# Side-chain recognition between a nanobody and a COX assembly protein

The target was the COX assembly mitochondrial protein from Euphyllophyta.

Target sequence: MHPPLTLHKHPACAEIIQEFVKCHEDHPIAKFFGKCTNLKIKLDKCFRLEKEMKRKANFEQSKKMQERLKAQRAARKAQASENPIPE

Starting nanobody, numbered sequentially along the chain: QVQLVESGGGLVQAGGSLRLSCAASGRILMIIAMGWFRQAPGKEREFVAAITWSRGSTYYADSVKGRFTISRDNAKNTVYLQMNSLKPEDTAVYYCAAPLIVQGSGGTKVDDYWGQGTQVTVSS

Backbone model:
Amino acid sequence: MHPPLTLHKHPACAEIIQEFVKCHEDHPIAKFFGKCTNLKIKLDKCFRLEKEMKRKANFEQSKKMQERLKAQRAARKAQASENPIPE
Amino acid sequence: QVQLVESGGGLVQAGGSLRLSCAASGRILMIIAMGWFRQAPGKEREFVAAITWSRGSTYYADSVKGRFTISRDNAKNTVYLQMNSLKPEDTAVYYCAAPLIVQGSGGTKVDDYWGQGTQVTVSS
């Protein structure tokens, strides 16, 4: 089967996903609720951290975009003052 | 919203056969494994069989080896349990369970999911 889309969607967590899959292959009967529980917790934390990092990056990008738009508007306003419409 | 839905339970005479199905539905990103547990009245829930999604490796409780066969259909996100040579002691509610990676409303998460169960009754 193709590699799961999940690995490409969550590249920061891809190694933990692979360890989690491998754990379930290596620990037959206990794998549902036993030996792989620490990896499940680690993976869930990784997804949460990835989400928080994306939220923080989006906020910083939005902030930078607003700064650029303010600079563009100020530059256009300054240019309009230097070249007023003739009467 | 992710669901596991069992079907195929019922009443059957000893020596008979049943085939259980469990379909996983919803926004599932990855199935890690699927399996079956059962619980008879007054008893603890016990492991029956499991299959891994990556390799298709199968595992069985000693009490069902040689009589039950677990299989999967990757395209349908479905696991099957073929139960042959049924005995009265196989009478139980059968639960499907799976560790899944899913797309929830708050983002991607990993958890263990359970179905509501399907009754299997084996009469003598």
């Amino acid at each position: 089967m193709h590699p799961p889309l999940t690995l490409h969607k969550h590249p920061a967590c891809a190694e933990i996903i692979q360890e989690f899959v491998k754990c379930h292959e290596d620990h037959p009967i206990a794998k549902f609720f036993g030996k792989c529980t620490n990896l499940k917790i680690k993976l869930d934390k990784c997804f949460r951290l990835e989400k928080e990092m994306k939220r923080k990056a989006n906020f910083e990008q939005s902030k930078k975009m607003q700064e650029r738009l303010k600079a563009q508007r100020a530059a256009r306003k300054a240019q309009a003052s230097e070249n007023p419409i003739p009467e | 919203q992710v669901q596991l839905v069992e079907s195929g339970g019922g009443l059957v005479q000893a020596g008979g056969s049943l085939r259980l199905s469990c379909a996983a539905s919803g926004r599932i990103l990855m199935i890690i494994a699927m399996g079956w547990f059962r619980q008879a009245p007054g008893k603890e829930r016990e492991f029956v069989a499991a299959i891994t999604w990556s390799r298709g490796s199968t595992y069985y409780a000693d009490s069902v080896k040689g009589r039950f066969t677990i299989s999967r259909d990757n395209a349908k996100n479905t696991v099957y349990l073929q139960m042959n040579s049924l005995k009265p002691e196989d009478t139980a509610v059968y639960y499907c369970a799976a560790p899944l990676i899913v797309q929830g409303s708050g983002g991607t998460k990993v958890d263990d999911y359970w179905g509501q169960g399907t009754q299997v009754t084996v009469s003598s």

All structures and binding effects described here were computed rather than measured, and however plausible, they remain predictions.

## Design 1: S54R/I101T/G106E

With S54R/I101T/G106E, predicted affinity fell sharply relative to the starting nanobody, the initial reference. In CDR3, I101 had rested against target T6, I17 and F47, and the G106 backbone had hydrogen-bonded to target K51. S54 in CDR2 had only grazed the target. The variant could not be placed reliably, and no single edit could be blamed, although threonine offers less nonpolar surface than isoleucine.

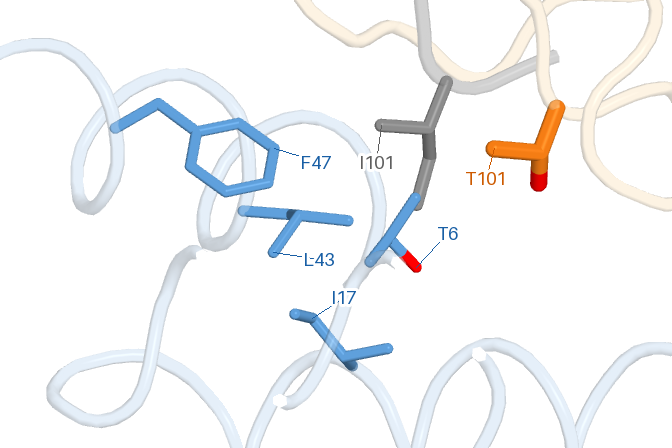
I101T beside target T6, I17, L43 and F47, with the old side chain gray, the new one orange and target residues blue. Throughout, dashed lines are the polar contacts of just the one model drawn; the discussion ignores those that don't recur across predictions.

## Design 2: G35I/Q103Y

G35I/Q103Y was predicted to be tolerated, with essentially no change in binding. Isoleucine in CDR1 made firm contact with target F32, which glycine had scarcely reached, while tyrosine in CDR3 gave up the hydrogen bond from Q103 to target K9. Gain and loss may have cancelled, or both may have been minor. The reference was kept.

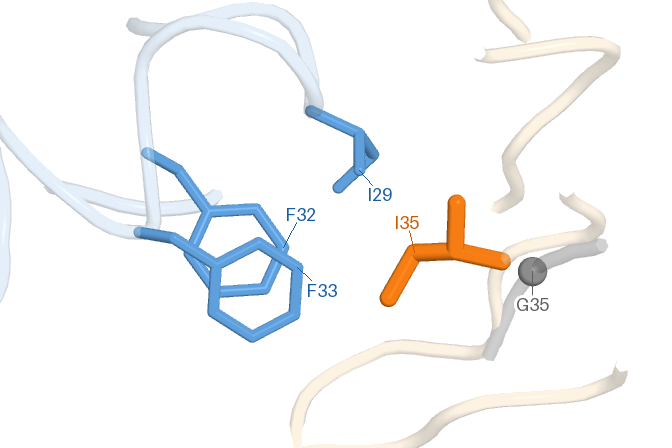
G35I near target I29, F32 and F33.

## Design 3: T108Y/V110N

T108Y/V110N was predicted to be severely damaging. In the reference CDR3, T108 hydrogen-bonded to target H10 and lay against target F47, while V110 nestled among target F20, K40, L43, D44 and F47. No dependable binding geometry emerged for the variant. Asparagine's polar amide was probably ill suited to the largely nonpolar site around V110, though the bulky tyrosine may have contributed.

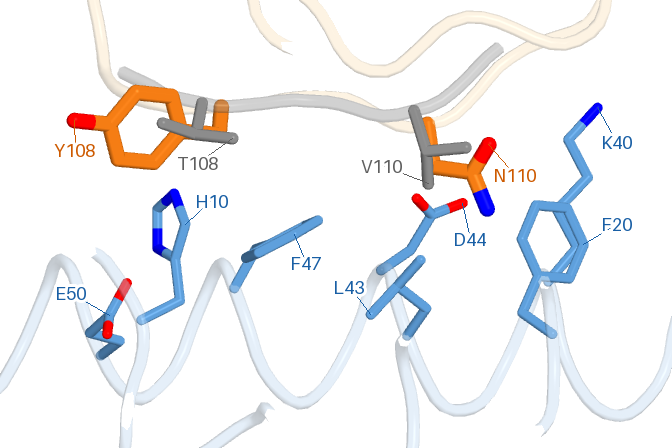
V110N and T108Y with target H10, F20, L43, D44 and F47.

## Design 4: G106W/T108V

Predicted binding was reduced by G106W/T108V. Valine resembles threonine in shape but lacks the hydroxyl for a hydrogen bond to target H10. Tryptophan put a large ring where the flexible G106 had offered its backbone to target K51. Either could have unsettled CDR3, but the variant's position on the target was too uncertain to tell.

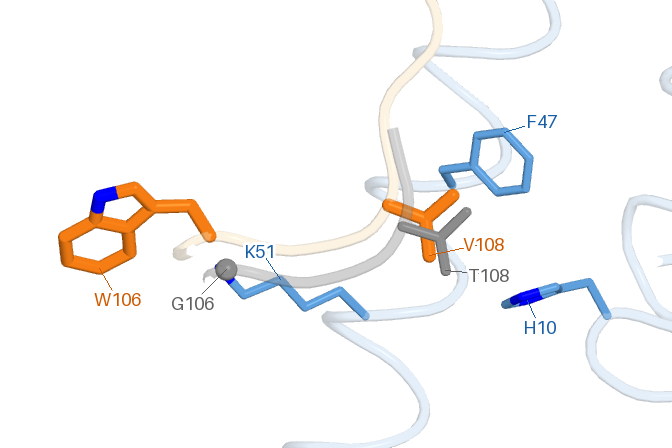
T108V and G106W beside target H10, F47 and K51.

## Design 5: T52S/V110N

T52S/V110N lowered predicted affinity steeply, again leaving no trustworthy model of the complex. T52 in CDR2 had touched and hydrogen-bonded to target E25, and serine retained a hydroxyl for that role. Since V110N had also appeared in Design 3, the likelier cause was the loss of valine from the nonpolar site formed by target F20, L43 and F47.

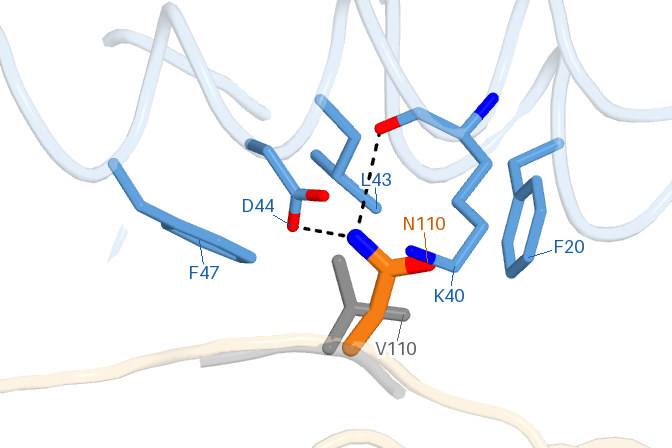
V110N among target F20, K40, L43, D44 and F47.

## Design 6: A33S/K109R

A33S/K109R was predicted to be advantageous and became the reference. The contacts did not readily explain why. A33 in CDR1 had pressed against target F32, whereas serine only brushed target H24 and F32, and R109 in CDR3 stayed as peripheral as the lysine. Elsewhere, the binder's V110 backbone gained a hydrogen bond to target D44, but its T52 and S57 lost theirs to target E25.

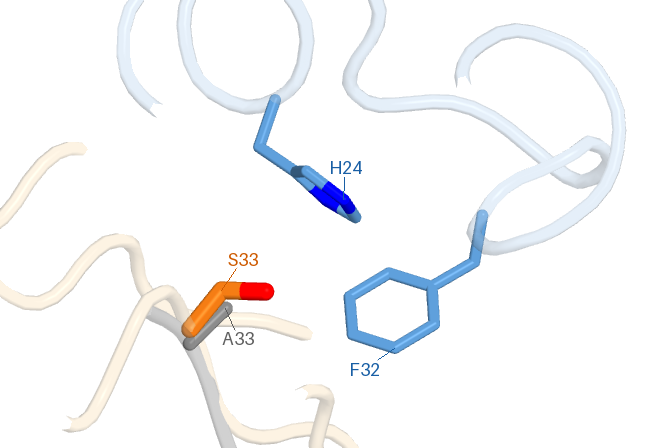
A33S next to target H24 and F32.

## Design 7: I32L/A97I/T108K

Predicted affinity rose with I32L/A97I/T108K, and all three edits were carried forward. In CDR1, leucine kept isoleucine's contacts with target F20, V21 and H24. In CDR3, I97 reached target F32, which alanine had hardly met, and K108 exchanged threonine's hydrogen bond to target H10 for a salt bridge with target E50 while staying against target F47.

The binder also gained a salt bridge from D112 to target K31 and lost contacts with target T6. Fuller nonpolar contact and better charge pairing plausibly helped, but the contributions could not be separated.

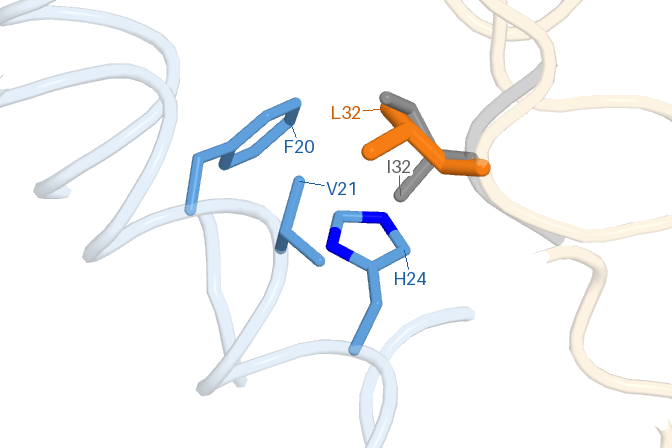
I32L against target F20, V21 and H24.

## Design 8: K108T/R109M

Predicted binding was about unchanged after K108T/R109M, so the reference stood. Threonine surrendered the salt bridge to target E50 but recovered the hydrogen bond to target H10, and it too lay against target F47. Methionine made no lasting contact where arginine had made little. Position 108 of the binder therefore seemed to have alternative polar partners, at least in this setting.

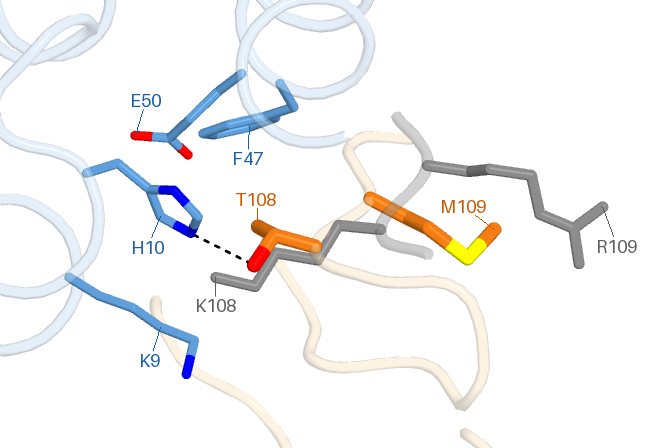
K108T and R109M near target K9, H10, F47 and E50.

## Design 9: T52K/S54P/D112A

T52K/S54P/D112A was predicted to be highly damaging, and the variant found no reliable placement. Proline removed the CDR2 serine that had hydrogen-bonded to target E25, and alanine removed the CDR3 carboxylate paired with target K31. Lysine might have complemented target E25 in charge, but it was much longer than the lightly engaged T52. Lost polar partners, crowding or a distorted loop could each have been responsible.

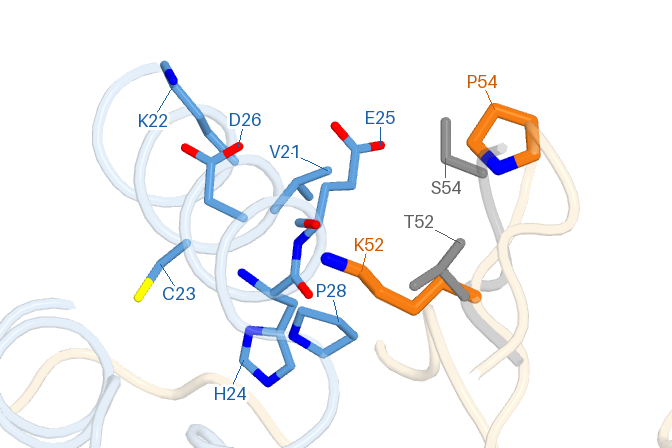
T52K and S54P, laid onto the earlier design's pose, near target H24, E25, D26 and P28.

## Design 10: T58P/G106D

Predicted binding was improved by T58P/G106D, which became the new reference. G106 had by now only skimmed target K51, whereas aspartate lay against that lysine and formed a salt bridge with it. Position 58 in CDR2 made no persistent target contact as either residue, yet the binder's T52 and the backbone of its S54 gained hydrogen bonds to target E25.

The new charge pair was the most direct explanation, though proline may have helped by stiffening CDR2. Glutamate at 106 had not rescued Design 1, so an acid there was no guarantee.

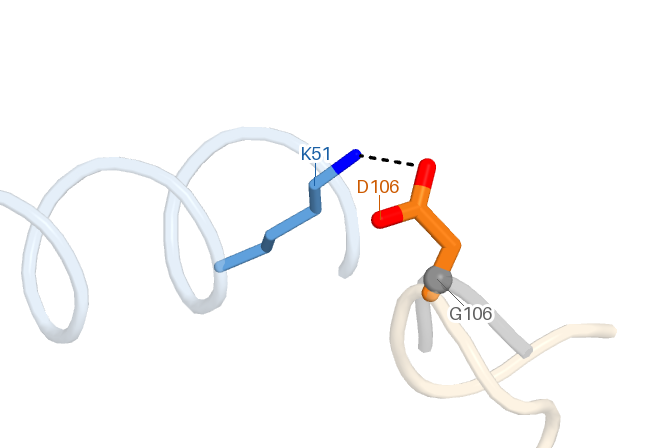
G106D beside target K51.

## Design 11: L32I/D106L

With L32I/D106L, predicted affinity fell. Isoleucine kept target F20 and H24 but lost target V21, and the uncharged L106 gave up the salt bridge and most of the contact with target K51. The binder's T52 and S54 also lost their hydrogen bonds to target E25. The result was consistent with a useful charge pair at 106, without isolating it.

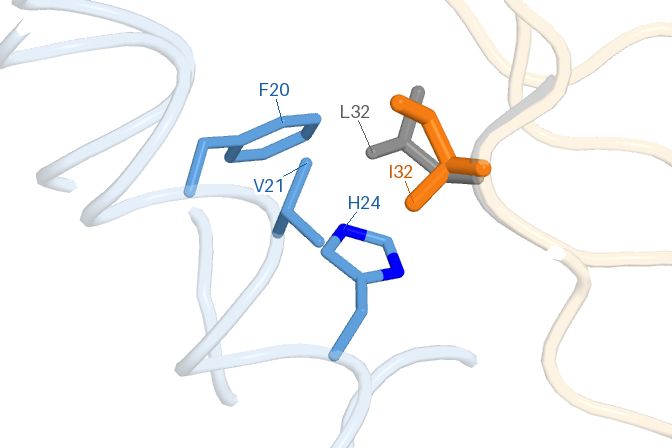
L32I with target F20, V21 and H24.

## Design 12: L32V/K108T

L32V/K108T was predicted to be damaging. The shorter valine no longer reached target V21, threonine again traded target E50 for H10, and CDR2 lost hydrogen bonds to target E25. Because K108T had been tolerated in Design 8, suspicion fell mainly on valine, although the reference and the accompanying edit differed.

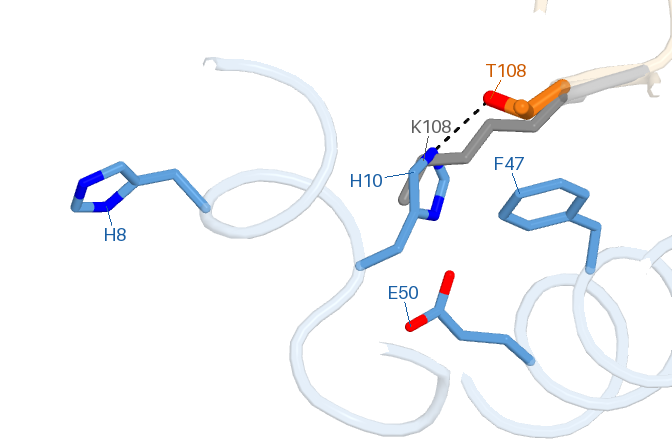
K108T near target H8, H10, F47 and E50.

## Design 13: V110M/D112Y

A large drop in predicted affinity followed V110M/D112Y. Methionine still met target F20, K40 and L43 but lost valine's contacts with target D44 and F47. Tyrosine lay against target H24 and F32 and hydrogen-bonded to target H24 and the K31 backbone, at the price of the salt bridge to K31. These new contacts apparently could not offset the lost charge pair and altered fit.

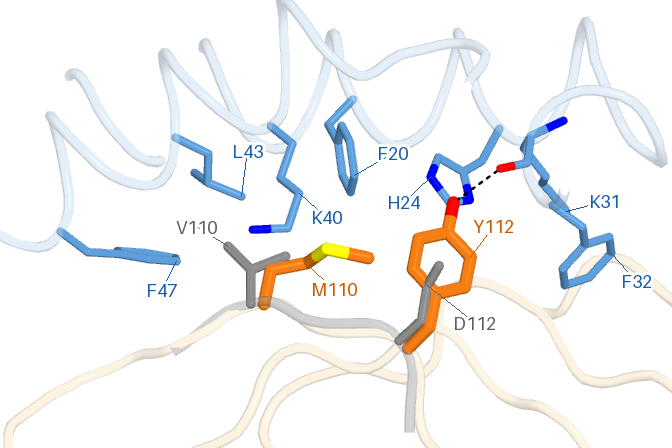
V110M and D112Y among target F20, H24, K31, F32, K40 and L43.

## Design 14: L32I/I97A

Predicted binding was greatly reduced by L32I/I97A. Both new residues kept their predecessors' partners: target F20, V21 and H24 for I32, and target F32 for A97. However, the binder's framework residues F37 and F47 both lost target F33, and its T52 lost the hydrogen bond to target E25. The larger I97 may have helped seat the framework against the target, an effect its own contacts would not reveal.

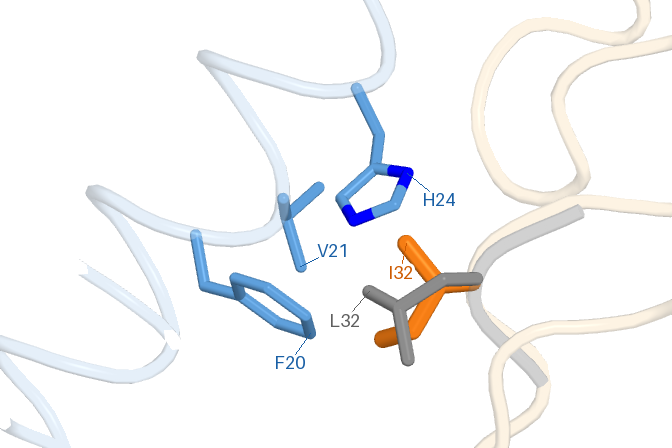
L32I beside target F20, V21 and H24.

## Design 15: I97V/K108F/V110F

I97V/K108F/V110F was predicted to be strongly damaging. V97 still touched target F32, and F108 lay against target H10 and F47 but could not pair with target E50. F110 met target F20, H24 and K40, abandoning valine's contacts with target L43, D44 and F47. The binder's F37 and F47 also lost aromatic partners. The ring at 110 was probably too large for valine's site and may have shifted the interface.

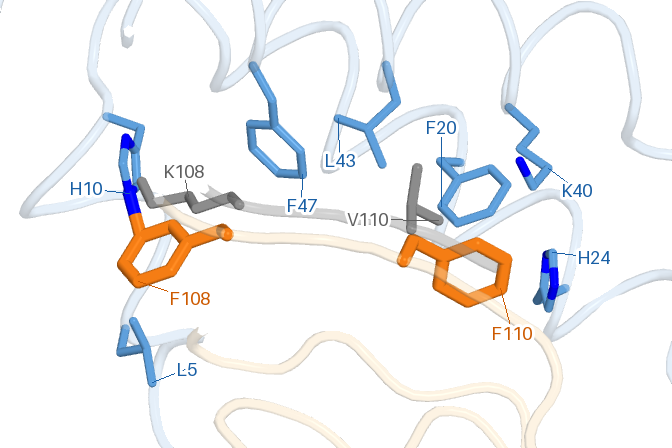
V110F and K108F with target H10, F20, H24, K40, L43 and F47.

## Design 16: R55H/V110I

Predicted affinity declined with R55H/V110I. Isoleucine preserved all of valine's partners, including target F20, L43 and F47. In CDR2, R55 had lain along target E25 and hydrogen-bonded to it through the backbone, whereas histidine made only glancing contact. The binder's T52 lost its hydrogen bond there too. The contacts pointed toward a loosened CDR2, although a cost from the larger isoleucine could not be excluded.

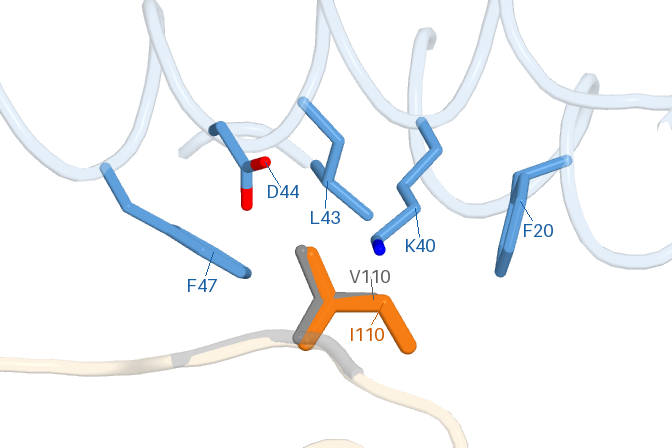
V110I among target F20, K40, L43, D44 and F47.

## Design 17: I28F/D111Y

I28F/D111Y cut predicted affinity severely. Position 28 in CDR1 had no lasting target contact before or after. In CDR3, D111 had formed a salt bridge with target K40, and tyrosine offered nothing in its place. The binder's F47 also withdrew from target F32 and F33. Losing the charge pair was the simplest explanation, though an indirect effect of F28 remained possible.

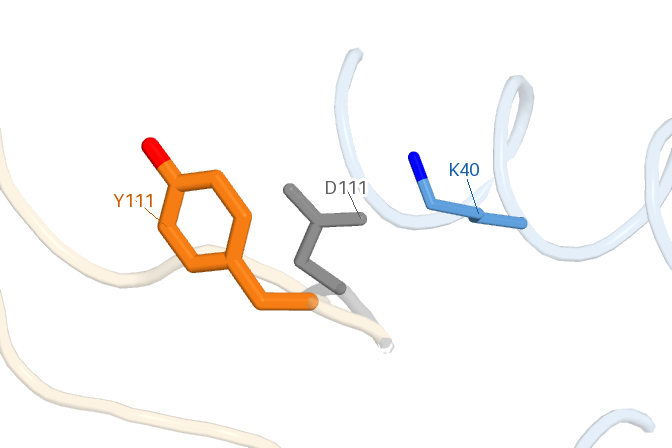
D111Y beside target K40.

## Design 18: Y59L/I101M

Predicted binding was much reduced with Y59L/I101M. Leucine in CDR2 retained tyrosine's contacts with target P28 and I29. Methionine kept target I17 and F47 but lost target L43, and the binder's nearby V110 lost side-chain contact with target K40 and D44. Flexible methionine may have braced CDR3 less well than branched isoleucine, though the smaller residue at 59 could also have mattered.

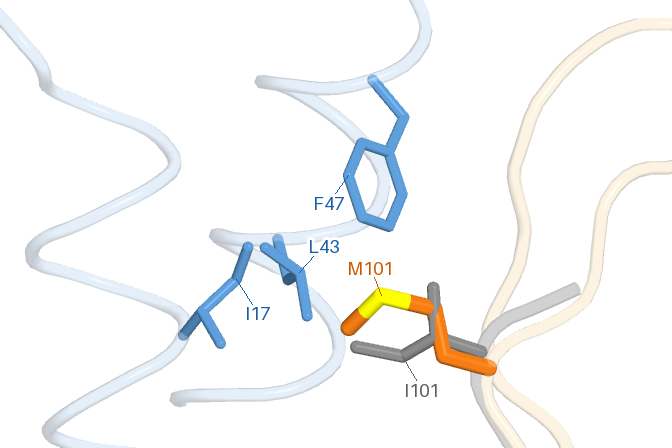
I101M near target I17, L43 and F47.

## Design 19: W53Y/I101L

W53Y/I101L was predicted to be damaging. Position 53 in CDR2 only grazed target E25 with either ring. Leucine kept target F47 but lost isoleucine's contacts with target I17 and L43, and the binder's V110 again slipped from target K40 and D44. As the two isomers are similarly hydrophobic, the site appeared to discriminate by shape.

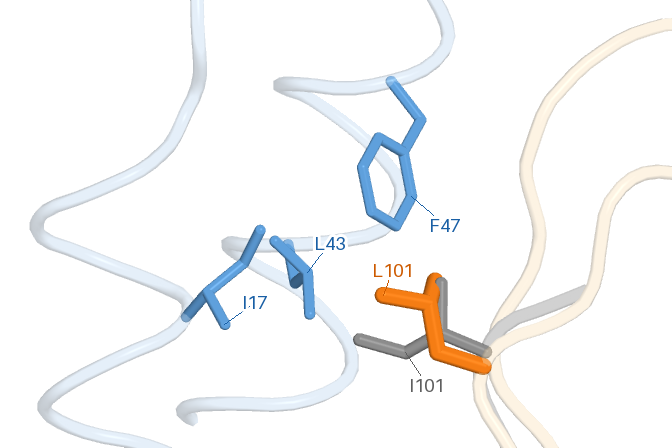
I101L near target I17, L43 and F47.

## The resulting nanobody

Design 10 was the best overall, carrying I32L/A33S/T58P/A97I/G106D/T108K/K109R. Its predicted binding was greatly improved over the starting nanobody, and its interface was modelled with moderate confidence.

Final sequence: QVQLVESGGGLVQAGGSLRLSCAASGRILMILSMGWFRQAPGKEREFVAAITWSRGSPYYADSVKGRFTISRDNAKNTVYLQMNSLKPEDTAVYYCIAPLIVQGSDGKRVDDYWGQGTQVTVSS

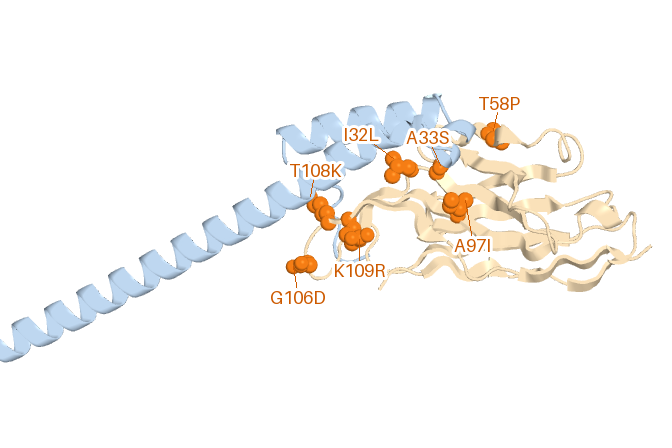
The final complex, with the target pale blue, the binder pale orange and side chains that differ from the start as orange spheres.

## What the target favored in a binder

The predictions favored closely fitted aliphatic side chains on the target's helices. Binder I101 and V110 shared the surface formed by target I17, F20, L43 and F47, and binder L32 covered target F20, V21 and H24. Around target F32 and F33, the favored arrangement combined binder I97 and P99 with the framework's F37 and F47, while binder Y59 covered target P28 and I29.

Around these patches, the predictions favored complementary charges: binder D106, D111 and D112 opposite target K51, K40 and K31, respectively. Binder position 108 needed to lie against target F47 and did best with a polar partner too, lysine reaching target E50 or threonine reaching target H10. Binder T52, S54 and R55 held target E25 through side-chain and backbone hydrogen bonds.

The predictions argued against polar or bulky residues at binder position 110, smaller residues at 97, and removal of the paired aspartates. Even conservative replacements of binder L32 or I101 appeared only in designs with lower predicted affinity. Because every design combined edits, these preferences remained inferences, firmest where a pattern recurred.